Designing an antibody Fv against a fructose-specific PTS IIB component

The target was the fructose-specific IIB component of a PTS system, from the Terrabacteria group.

Target sequence: MNIVAVTACATGVAHTFMAKRAIEDAAKKRGHDIKVETQGATGIEDALTPEDLKAADILILATDIKLAKMERFDQVKKVTIPVSTAIKNANGVIKRIEEKLES

Starting Fv, with its heavy (H:) and light (L:) chains each numbered sequentially: VH: EVQLQESGPSLVKPSQTLSLTCSVTGDSITDNIWNWIRKFPGNKLEYMGYILPAGTTGYNPSLKSRISITRDTSKNQYYLQLNSVTTEDTATYYCARWDLEGTEVYWGQGTTLTVSS VL: DVLMTQTPLSLPVSLGDQASISCRSSQSLTFYDGVSALEWYLQKPGQSPKLLIYKASSRASGVPDRFSGSGSGTDFTLKISRVEAEDLGVYYCFQTGSLPFTFGAGTKLELK

This is the structural model for those sequences.
């Protein structure tokens, strides 16, 4: 699958980058393509392009805050999880997405 | 109460590999975020890297070619390995736990490691 | 890397004084919703560091209310309203808004 994600955390700002790493590792380990945008103190990094969003099978929103430029995602199939869930159990999240989309 | 304790050698020769253990009680290393930080002579602190509940690691780019953080969940321990050390790696090494909400930090007592011929 | 500049590097005080420590970052640490990726730590002599303040202004559990943090953007301040003997040590600011996470050089709070 082509998976895209956005991570942003209002508490424990380091957790934004940790959630990105957790999602990347889980997706790669399970054989998926992955691109992760972060929204942090320095702004948006690795921003998802319209092309990325068009090619995506699913968007994961791993966030505890309102994201910048959310209108980009209006037409994309998406799931929302807490940042702590991404850090603790990204593999379980990806597995559930596989089961839901591949059934 | 969460407790962290560093252990390992106090002296390593240049070009060798530094290896340290963090032993954890009062929490599982498959929960929360587990870190290594070091303090140089002169009181400067450097963040080194982390290991997450599922085993994902992240490293300070200045160390990325030399650092490895691993764990043994059956022993509730996590480890620091730093290759090709120089005298500039002489420091007090701390393990630390960050909670998933980002509101609590527990540090070990620290262990001083000297790199010298 | 984000450079964290603390001032002063040494702060001599008498017990009961008010103390103020500054931390400036080379780029903003403040998110869109106003949350700042800035922490304050105290390392007392012979101890490991302890978290005092997270998100620039929130006191960690068990931290006395004489400690307060403020600031946003690139400028942050830790204030101690009445210094006690147990407050002596080295104070560090720490940013988690950008990799690598970086510390300030420390401010030593010591008796005159």
């Amino acid at each position: 699958m082509n998976i895209v994600a956005v991570t942003a955390c209002a508490t424990g700002v380091a957790h934004t980058f940790m959630a990105k790493r957790a999602i990347e590792d889980a997706a790669k380990k399970r054989g998926h393509d992955i691109k992760v945008e972060t929204q942090g103190a320095t702004g948006i990094e690795d921003a998802l392009t319209p092309e990325d969003l068009k090619a995506a099978d699913i968007l994961i929103l791993a966030t505890d805050i309102k994201l910048a430029k959310m209108e980009r995602f209006d037409q994309v199939k998406k799931v929302t999880i807490p940042v702590s869930t991404a850090i603790k159990n990204a593999n379980g999240v990806i597995k559930r997405i596989e089961e839901k989309l591949e059934s | 109460e969460v407790q962290l304790q560093e252990s390992g050698p106090s002296l390593v020769k240049p070009s060798q590999t530094l290896s340290l253990t963090c032993s954890v009680t009062g929490d599982s290393i498959t929960d929360n975020i587990w870190n290594w930080i070091r303090k140089f002579p002169g009181n400067k602190l450097e963040y080194m890297g982390y290991i997450l509940p599922a085993g994902t690691t992240g490293y300070n780019p200045s160390l990325k070619s030399r650092i490895s953080i691993t764990r043994d969940t059956s022993k509730n321990q996590y480890y620091l390995q730093l290759n090709s050390v120089t005298t500039e790696d002489t420091a007090t090494y701390y393990c630390a736990r960050w909670d998933l909400e980002g509101t609590e930090v527990y540090w070990g007592q620290g262990t001083t490691l000297t790199v010298s011929s | 890397d984000v450079l964290m500049t603390q001032t002063p590097l040494s702060l001599p005080v008498s017990l009961g004084d008010q103390a103020s420590i500054s931390c400036r970052s080379s780029q903003s640490l403040t998110f869109y919703d106003g949350v700042s990726a800035l922490e304050w730590y105290l390392q007392k002599p012979g101890q490991s560091p302890k978290l005092l303040i997270y998100k620039a202004s929130s006191r960690a559990s068990g931290v006395p209310d004489r400690f307060s943090g403020s600031g946003s953007g690139t400028d942050f301040t830790l204030k101690i309203s009445r210094v006690e003997a147990e407050d002596l040590g080295v104070y560090y600011c720490f940013q988690t808004g950008s990799l690598p996470f970086t510390f300030g050089a420390g401010t030593k709070l010591e008796l005159k």

Every structure and binding outcome described here was computed, not measured.

In the first trial, swapping in H:D99N left the binder with about the same predicted binding as its parent, the starting design. H:Asp99, in CDR-H3, had hydrogen bonded through its backbone to the target's His15 (residues without a prefix belong to the target). The asparagine only grazed His15, so neither that bond nor the negative charge seemed essential. The mutation was not kept.

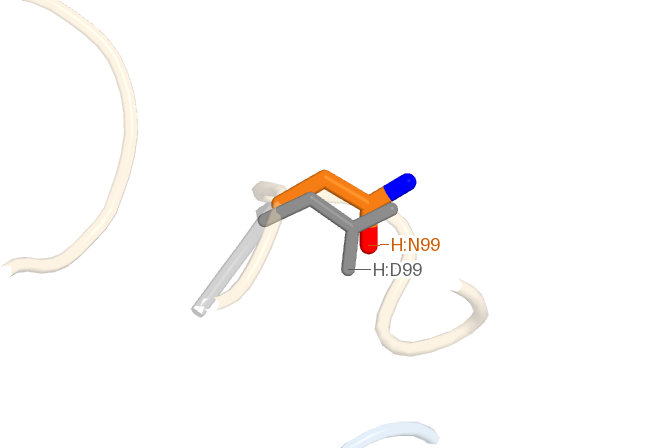
H:D99N, with no target residue near enough to draw; close-ups show the old side chain in gray, the new one in orange and target residues in blue. In every panel, a dashed line is a polar contact in that particular model; the text goes by what most predictions agree on, which may be fewer bonds.

Computationally, the binder carrying H:L52P/H:L100F bound far less favorably than the parent. H:Leu52 in CDR-H2 had rested on Met18 and Ile87, while H:Leu100 had lain against Ser84, Ile87 and Lys88, with a backbone hydrogen bond to His15. The variant could not be placed reliably on the target. Proline may have distorted its loop, or phenylalanine may have been too bulky, but the pair could not be separated.

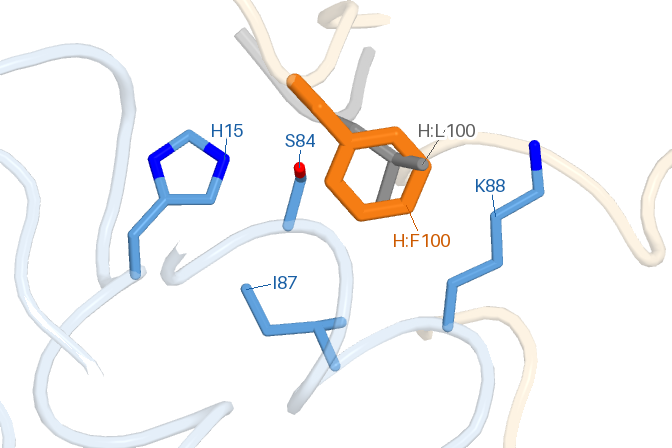
H:L100F with the target's His15, Ser84, Ile87 and Lys88.

According to the prediction, the H:A54E variant bound the target better than the parent. The alanine in CDR-H2 had hardly reached Lys88. Glutamate lay along Lys88, Asn89 and Asn91, hydrogen bonding to the backbone of Ala90 and Asn91 and to the Asn91 side chain. Backbone amides at the start of a helix often lack partners, and a long hydrogen-bond acceptor probably suited them. This variant became the parent.

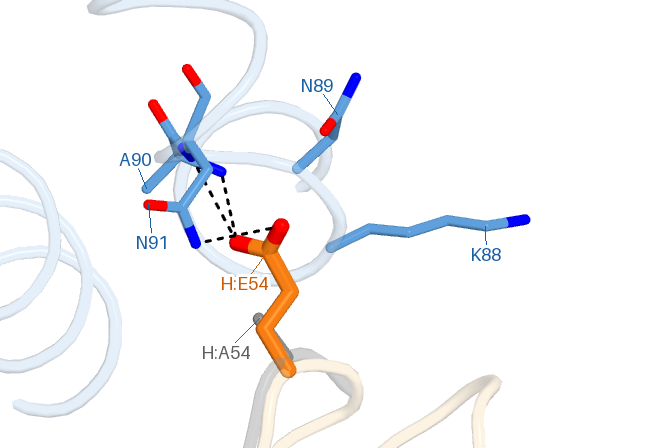
H:A54E with the target's Lys88, Asn89, Ala90 and Asn91.

The binder next received H:I33V/L:Y32R/L:L99E, and the predicted outcome was an improvement. In CDR-H1, valine kept the isoleucine's contact with Met18 but gave up His15 and Ile87. In CDR-L1, L:Tyr32 had met only Ala68, whereas arginine lay against Leu67 and Ala68 and hydrogen bonded to Gln39 and the Lys66 backbone. In CDR-L3, L:Glu99 stayed on Phe17 as leucine had, and added a salt bridge to Arg21.

The new polar contacts plausibly outweighed the losses, which included the H:Thr57 backbone bond to Arg21 and the contact of H:Leu100 with Ser84. No single mutation could be credited, and all three were carried forward.

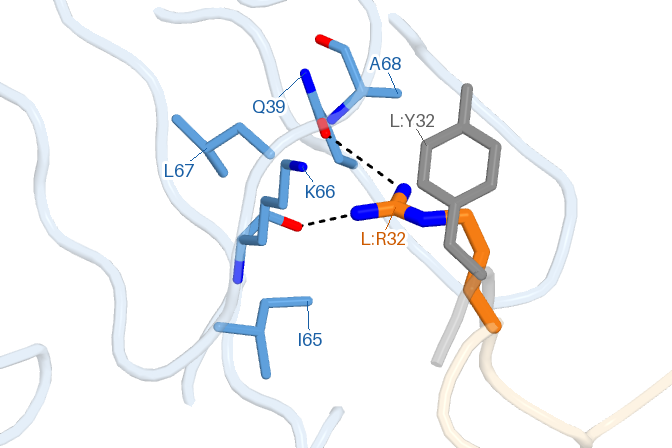
L:Y32R with the target's Gln39, Ile65, Lys66, Leu67 and Ala68.

The following trial examined H:Y50G/H:T56Y, both in CDR-H2, and predicted binding was greatly diminished. H:Tyr50 had covered Met18 and hydrogen bonded to Arg21, while glycine made no lasting contact. H:Thr56 had sat against Arg21, Ala22 and Asp25, hydrogen bonding to the last. Tyrosine there met Ala22, Asp25 and Ala26 without that bond. H:Glu54 and L:Arg32 also lost hydrogen bonds, suggesting that the disturbance spread. The parent was retained.

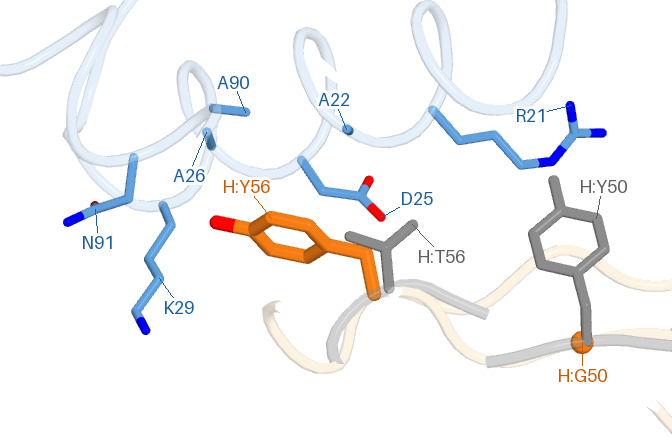
H:Y50G/H:T56Y with target residues including Arg21, Ala22, Asp25 and Ala26.

With H:D99S/L:T96R swapped in, the design ended up a much weaker binder in the model. Serine brushed Gly40, where aspartate had brushed His15. L:Thr96 in CDR-L3 had rested on Ala14, whereas arginine met Ala41 and formed a backbone-to-backbone bond with Val13. The whole binder shifted, pulling H:Pro53 off Ile87 and H:Glu54 off Lys88 and Ala90. Arginine may have been too large for the space beside Ala14, although the serine could have contributed.

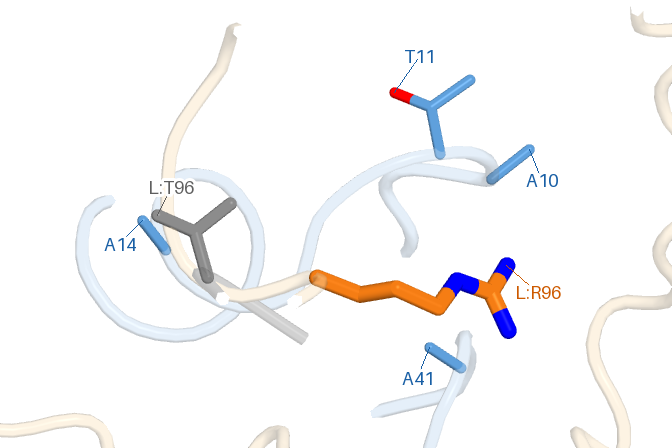
L:T96R with the target's Ala10, Thr11, Ala14 and Ala41.

The binder carrying L:G97A was computed to bind comparably to the parent. This CDR-L3 glycine had only skimmed Val13 and Phe17, and alanine did the same while also skimming Ala41. L:Arg32 lost its bond to Gln39 with no evident cost. A methyl group apparently fitted without adding anything useful, and it was not adopted.

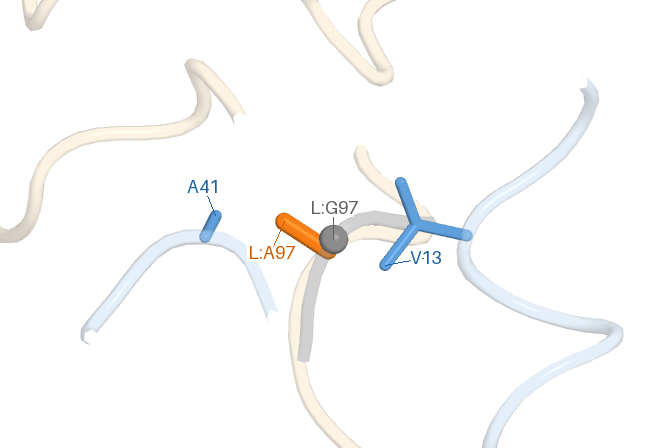
L:G97A with the target's Val13 and Ala41.

By the prediction, the H:E101Q/L:E99F variant bound worse than the parent. Glutamate and glutamine at H:101 in CDR-H3 both made only glancing contact with Thr11 and His15. L:Phe99 kept the contact with Phe17 but could not form the salt bridge to Arg21. Losing that charge pair was the likelier cause, though it was not tested alone, and the return of the H:Thr57 bond to Arg21 did not compensate.

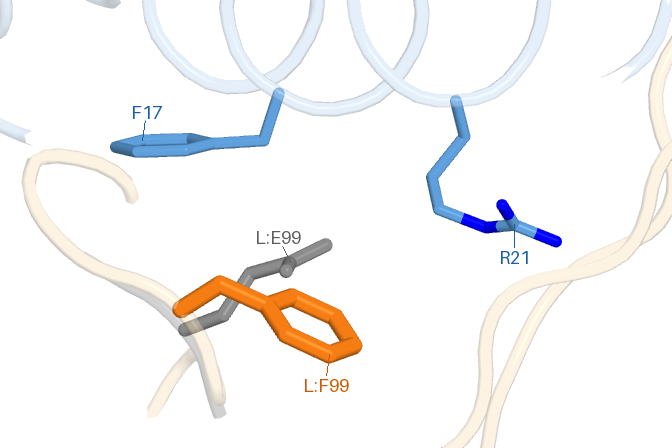
L:E99F with the target's Phe17 and Arg21.

Three mutations were then made together, H:Y50Q/H:T56D/L:T96I, and the modelled outcome was a steep decline. H:Gln50 preserved the tyrosine's contact with Met18 and hydrogen bond to Arg21, though without a ring. H:Asp56 gained a salt bridge to Lys29, but put a negative charge beside Asp25, where threonine had offered a hydrogen bond. L:Ile96 added Val13 to the existing contact with Ala14. Repulsion from Asp25 was one plausible cause, and H:Leu52 also left Ile87 while L:Arg32 lost its bonds to Gln39 and Lys66.

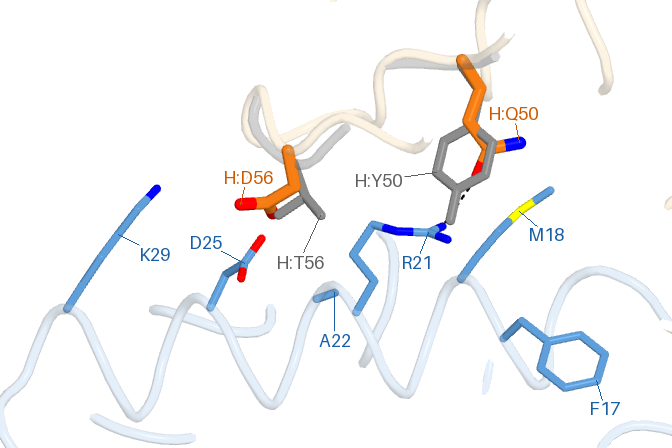
H:Y50Q/H:T56D with target residues including Met18, Arg21, Asp25 and Lys29.

H:D99N was examined again, now in the current parent, and predicted binding was essentially unaffected. This time the aspartate itself had only grazed His15, as did the asparagine. Agreement in two backgrounds suggested that the charge mattered little here. Aspartate stayed.

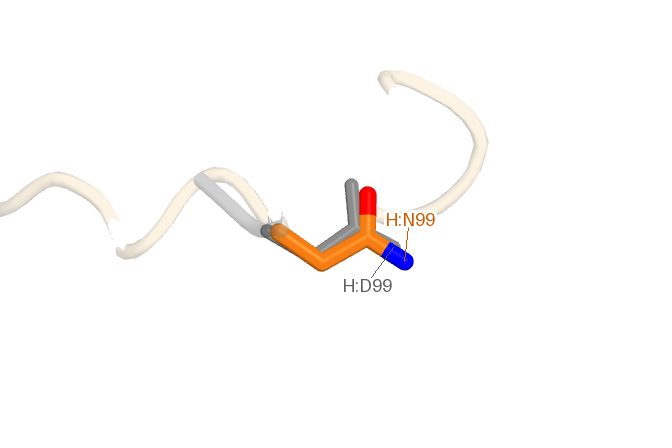
H:D99N, with no target residue close enough to be shown.

Swapping in L:S28V gave a design expected to bind much like the parent. Serine and valine alike sat in CDR-L1 at the fringe of Ala41 and Thr42. A hydrophobic side chain gains little unless it is buried, which probably explained the indifference. The parent was unchanged.

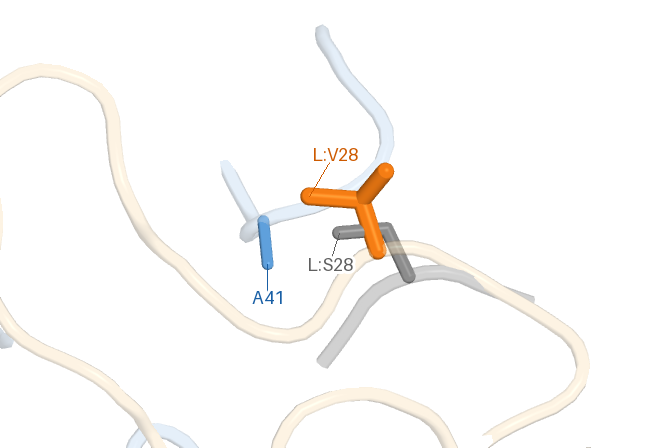
L:S28V with the target's Ala41.

In the computation, the binder carrying H:P53L/L:A37F bound very unfavorably compared with the parent. H:Pro53 had touched both Ile87 and Lys88, but leucine held only Lys88. L:Ala37 had sat on Val13, whereas phenylalanine met Ala10 and Ala41 instead. H:Leu52 and H:Leu100 also came away from Ile87. Either larger side chain might have spoiled a close fit, and uncovering this hydrophobic target residue was probably costly.

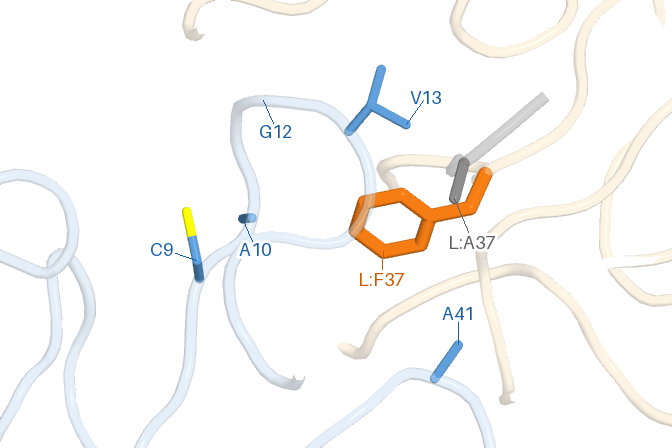
L:A37F with target residues including Ala10, Val13 and Ala41.

The H:Y50R variant was predicted to bind the target far worse than the parent. Arginine still lay on Met18, but the hydrogen bond to Arg21 was gone, and a positive side chain now stood near a positive target residue, presumably a poor match. L:Phe31 also lost Ile65, and L:Arg32 its bond to the Lys66 backbone, although the H:Asp99 bond to His15 returned. Because this mutation came alone, the decline could be assigned to it.

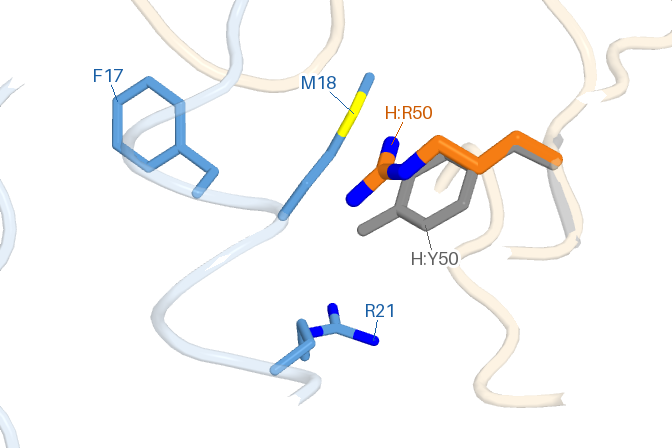
H:Y50R with the target's Phe17, Met18 and Arg21.

The next change was H:E54D/L:G97N, for which the computed outcome was a large decline. Aspartate kept the charge of H:Glu54 but none of its contacts from Lys88 to Asn91, and merely brushed Ala22. Being one methylene shorter, it may have been unable to reach the backbone amides. L:Asn97 gained contact with Ala41 and a hydrogen bond to its backbone, which glycine had lacked, but new contacts did not rescue the pair.

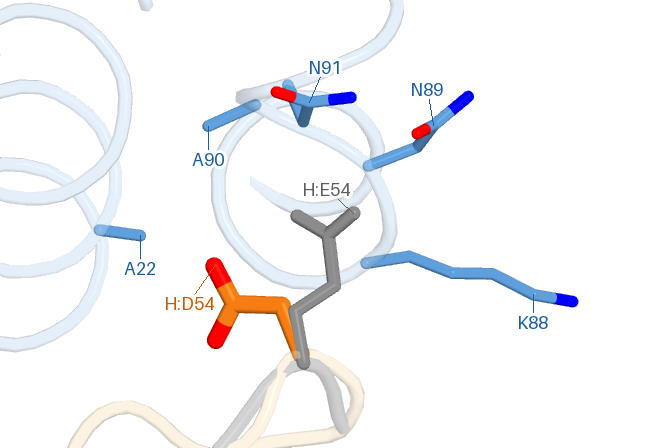
H:E54D with the target's Ala22, Lys88, Asn89, Ala90 and Asn91.

Another trial examined H:E54Q/L:L29T/L:G97F, and modelled binding was diminished. Glutamine, about as long as glutamate, preserved the contacts from Lys88 to Asn91 and added a hydrogen bond to Asn89. L:Leu29 and L:Gly97 had been marginal contacts, and their replacements had no stable hold on the target. L:Gln27 lost Thr42 and L:Phe31 lost Ile65. The cost may therefore have come from reshaped light-chain loops, though the missing charge at H:54 could not be excluded.

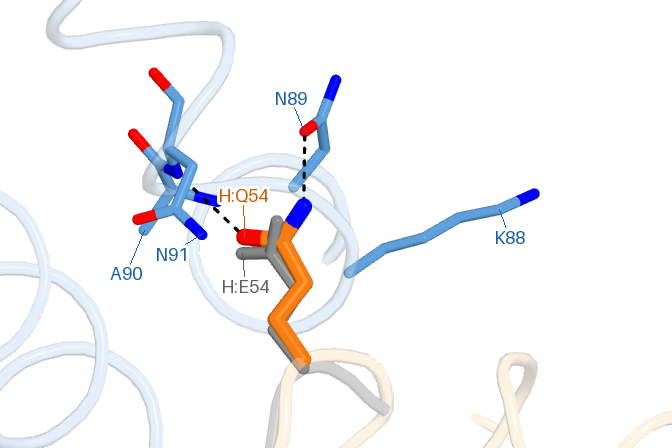
H:E54Q with the target's Lys88, Asn89, Ala90 and Asn91.

Swapping in L:D33N/L:S36D, both in CDR-L1, produced a stronger binder by prediction. L:Asn33 skimmed Ala10 and Ile65 just as aspartate had, and neither residue at L:36 engaged the target consistently. Elsewhere, L:Phe101 gained contact with Phe17. The mutated residues' own contacts did not explain the improvement, though moving a negative charge along the loop might have acted indirectly. This variant became the parent.

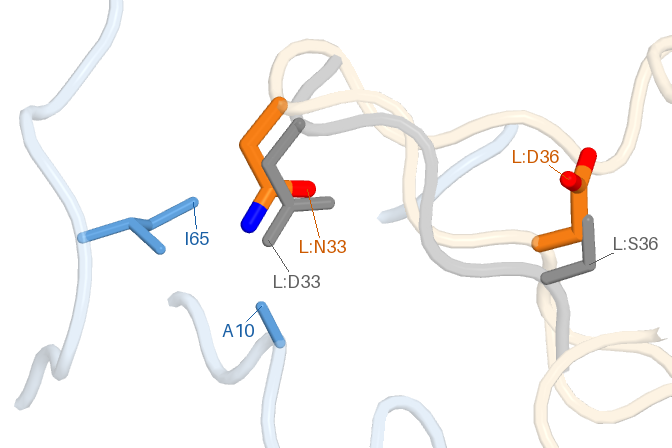
L:D33N/L:S36D with the target's Ala10 and Ile65.

Computationally, the binder carrying H:T56Y/L:G97F bound far less favorably than this parent. H:Thr56 had been hydrogen bonded to Asp25, and L:Gly97 had lain loosely near Val13, Phe17 and the Gly40 to Thr42 loop. No dependable placement emerged for the variant, so its contacts could not be read. Both mutations had appeared in earlier declines, always with others, and either ring may have been too large for its site.

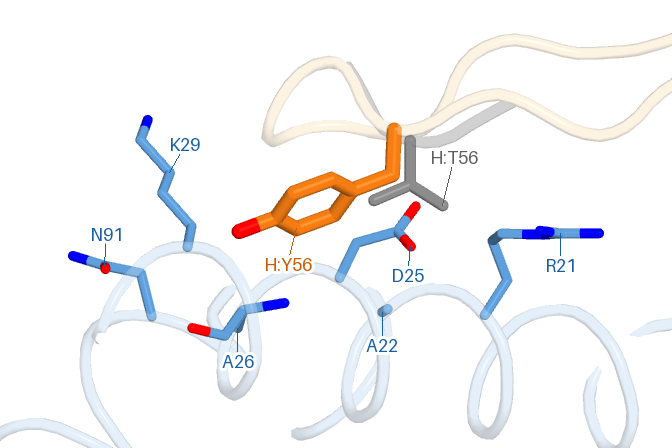
H:T56Y with target residues including Arg21, Ala22, Asp25 and Ala26.

According to the prediction, the H:Y50F/H:E54P/L:F31Y variant bound much worse than the parent. H:Phe50 lay on Met18 and Arg21 but lacked the hydroxyl for the hydrogen bond. H:Pro54 kept only Lys88 and none of the glutamate's hydrogen bonds. In CDR-L1, L:Tyr31 retained the phenylalanine's contacts, adding Val13 and hydrogen bonds to the backbone of Cys9 and Gln39. Heavy-chain losses, which included the H:Asp31 salt bridge to Lys88, probably outweighed these gains, leaving the value of L:F31Y alone unknown.

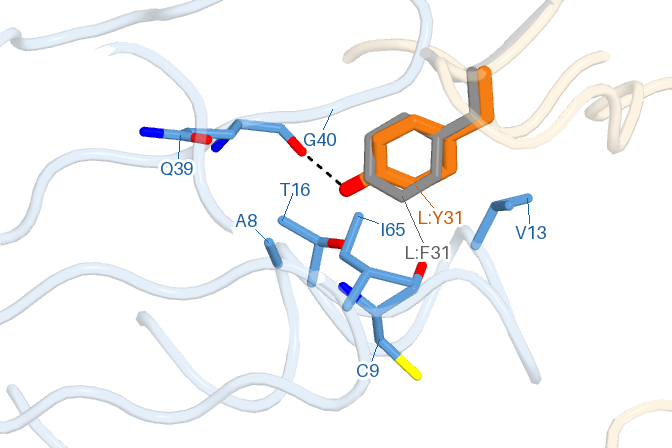
L:F31Y with target residues including Cys9, Val13, Gln39, Gly40 and Ile65.

The best design overall carried H:I33V/H:A54E/L:Y32R/L:D33N/L:S36D/L:L99E. It was predicted to bind far better than the starting Fv, with a confidently modelled interface.

Final sequence: VH: EVQLQESGPSLVKPSQTLSLTCSVTGDSITDNVWNWIRKFPGNKLEYMGYILPEGTTGYNPSLKSRISITRDTSKNQYYLQLNSVTTEDTATYYCARWDLEGTEVYWGQGTTLTVSS VL: DVLMTQTPLSLPVSLGDQASISCRSSQSLTFRNGVDALEWYLQKPGQSPKLLIYKASSRASGVPDRFSGSGSGTDFTLKISRVEAEDLGVYYCFQTGSEPFTFGAGTKLELK

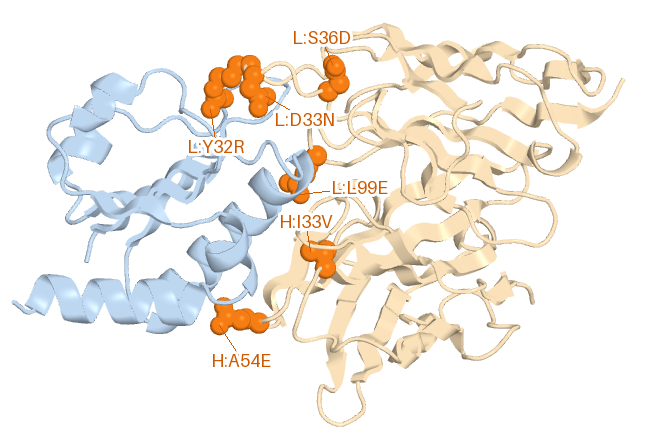
The final complex, with the target in pale blue, the binder in pale orange and side chains that differ from the start as orange spheres.

Taken together, the predictions favored a hydrophobic center covering the target's Met18 and Ile87, supplied by H:Val33, H:Tyr50, H:Leu52, H:Pro53, H:Trp98 and H:Leu100. On the light chain, L:Phe31 lay among Cys9, Ala10, Gln39 to Ala41 and Ile65, the small L:Ala37 and L:Thr96 fitted against Val13 and Ala14, and L:Phe101 covered Ala14 and Phe17.

Around these, the predictions favored well-matched polar side chains. The clearest case was a long acceptor, glutamate, at H:54 facing Ala90 and Asn91. Arg21 was served by tyrosine at H:50 and glutamate at L:99, Asp25 by the small, neutral threonine at H:56, and Lys88 by aspartate at H:31. Arginine at L:32 reached Gln39 and the Lys66 backbone. Asparagine at L:33 and aspartate at L:36 helped as a pair, for unclear reasons.

The predictions disfavored arginine at H:50 beside Arg21. On the weaker evidence of combined mutations, they also disfavored an acid facing Asp25, aspartate or proline at H:54, and larger residues at H:53, H:56, H:100, L:37 and L:96, or anything beyond alanine at L:97. Modest changes at the fringe, such as H:D99N and L:S28V, made little predicted difference.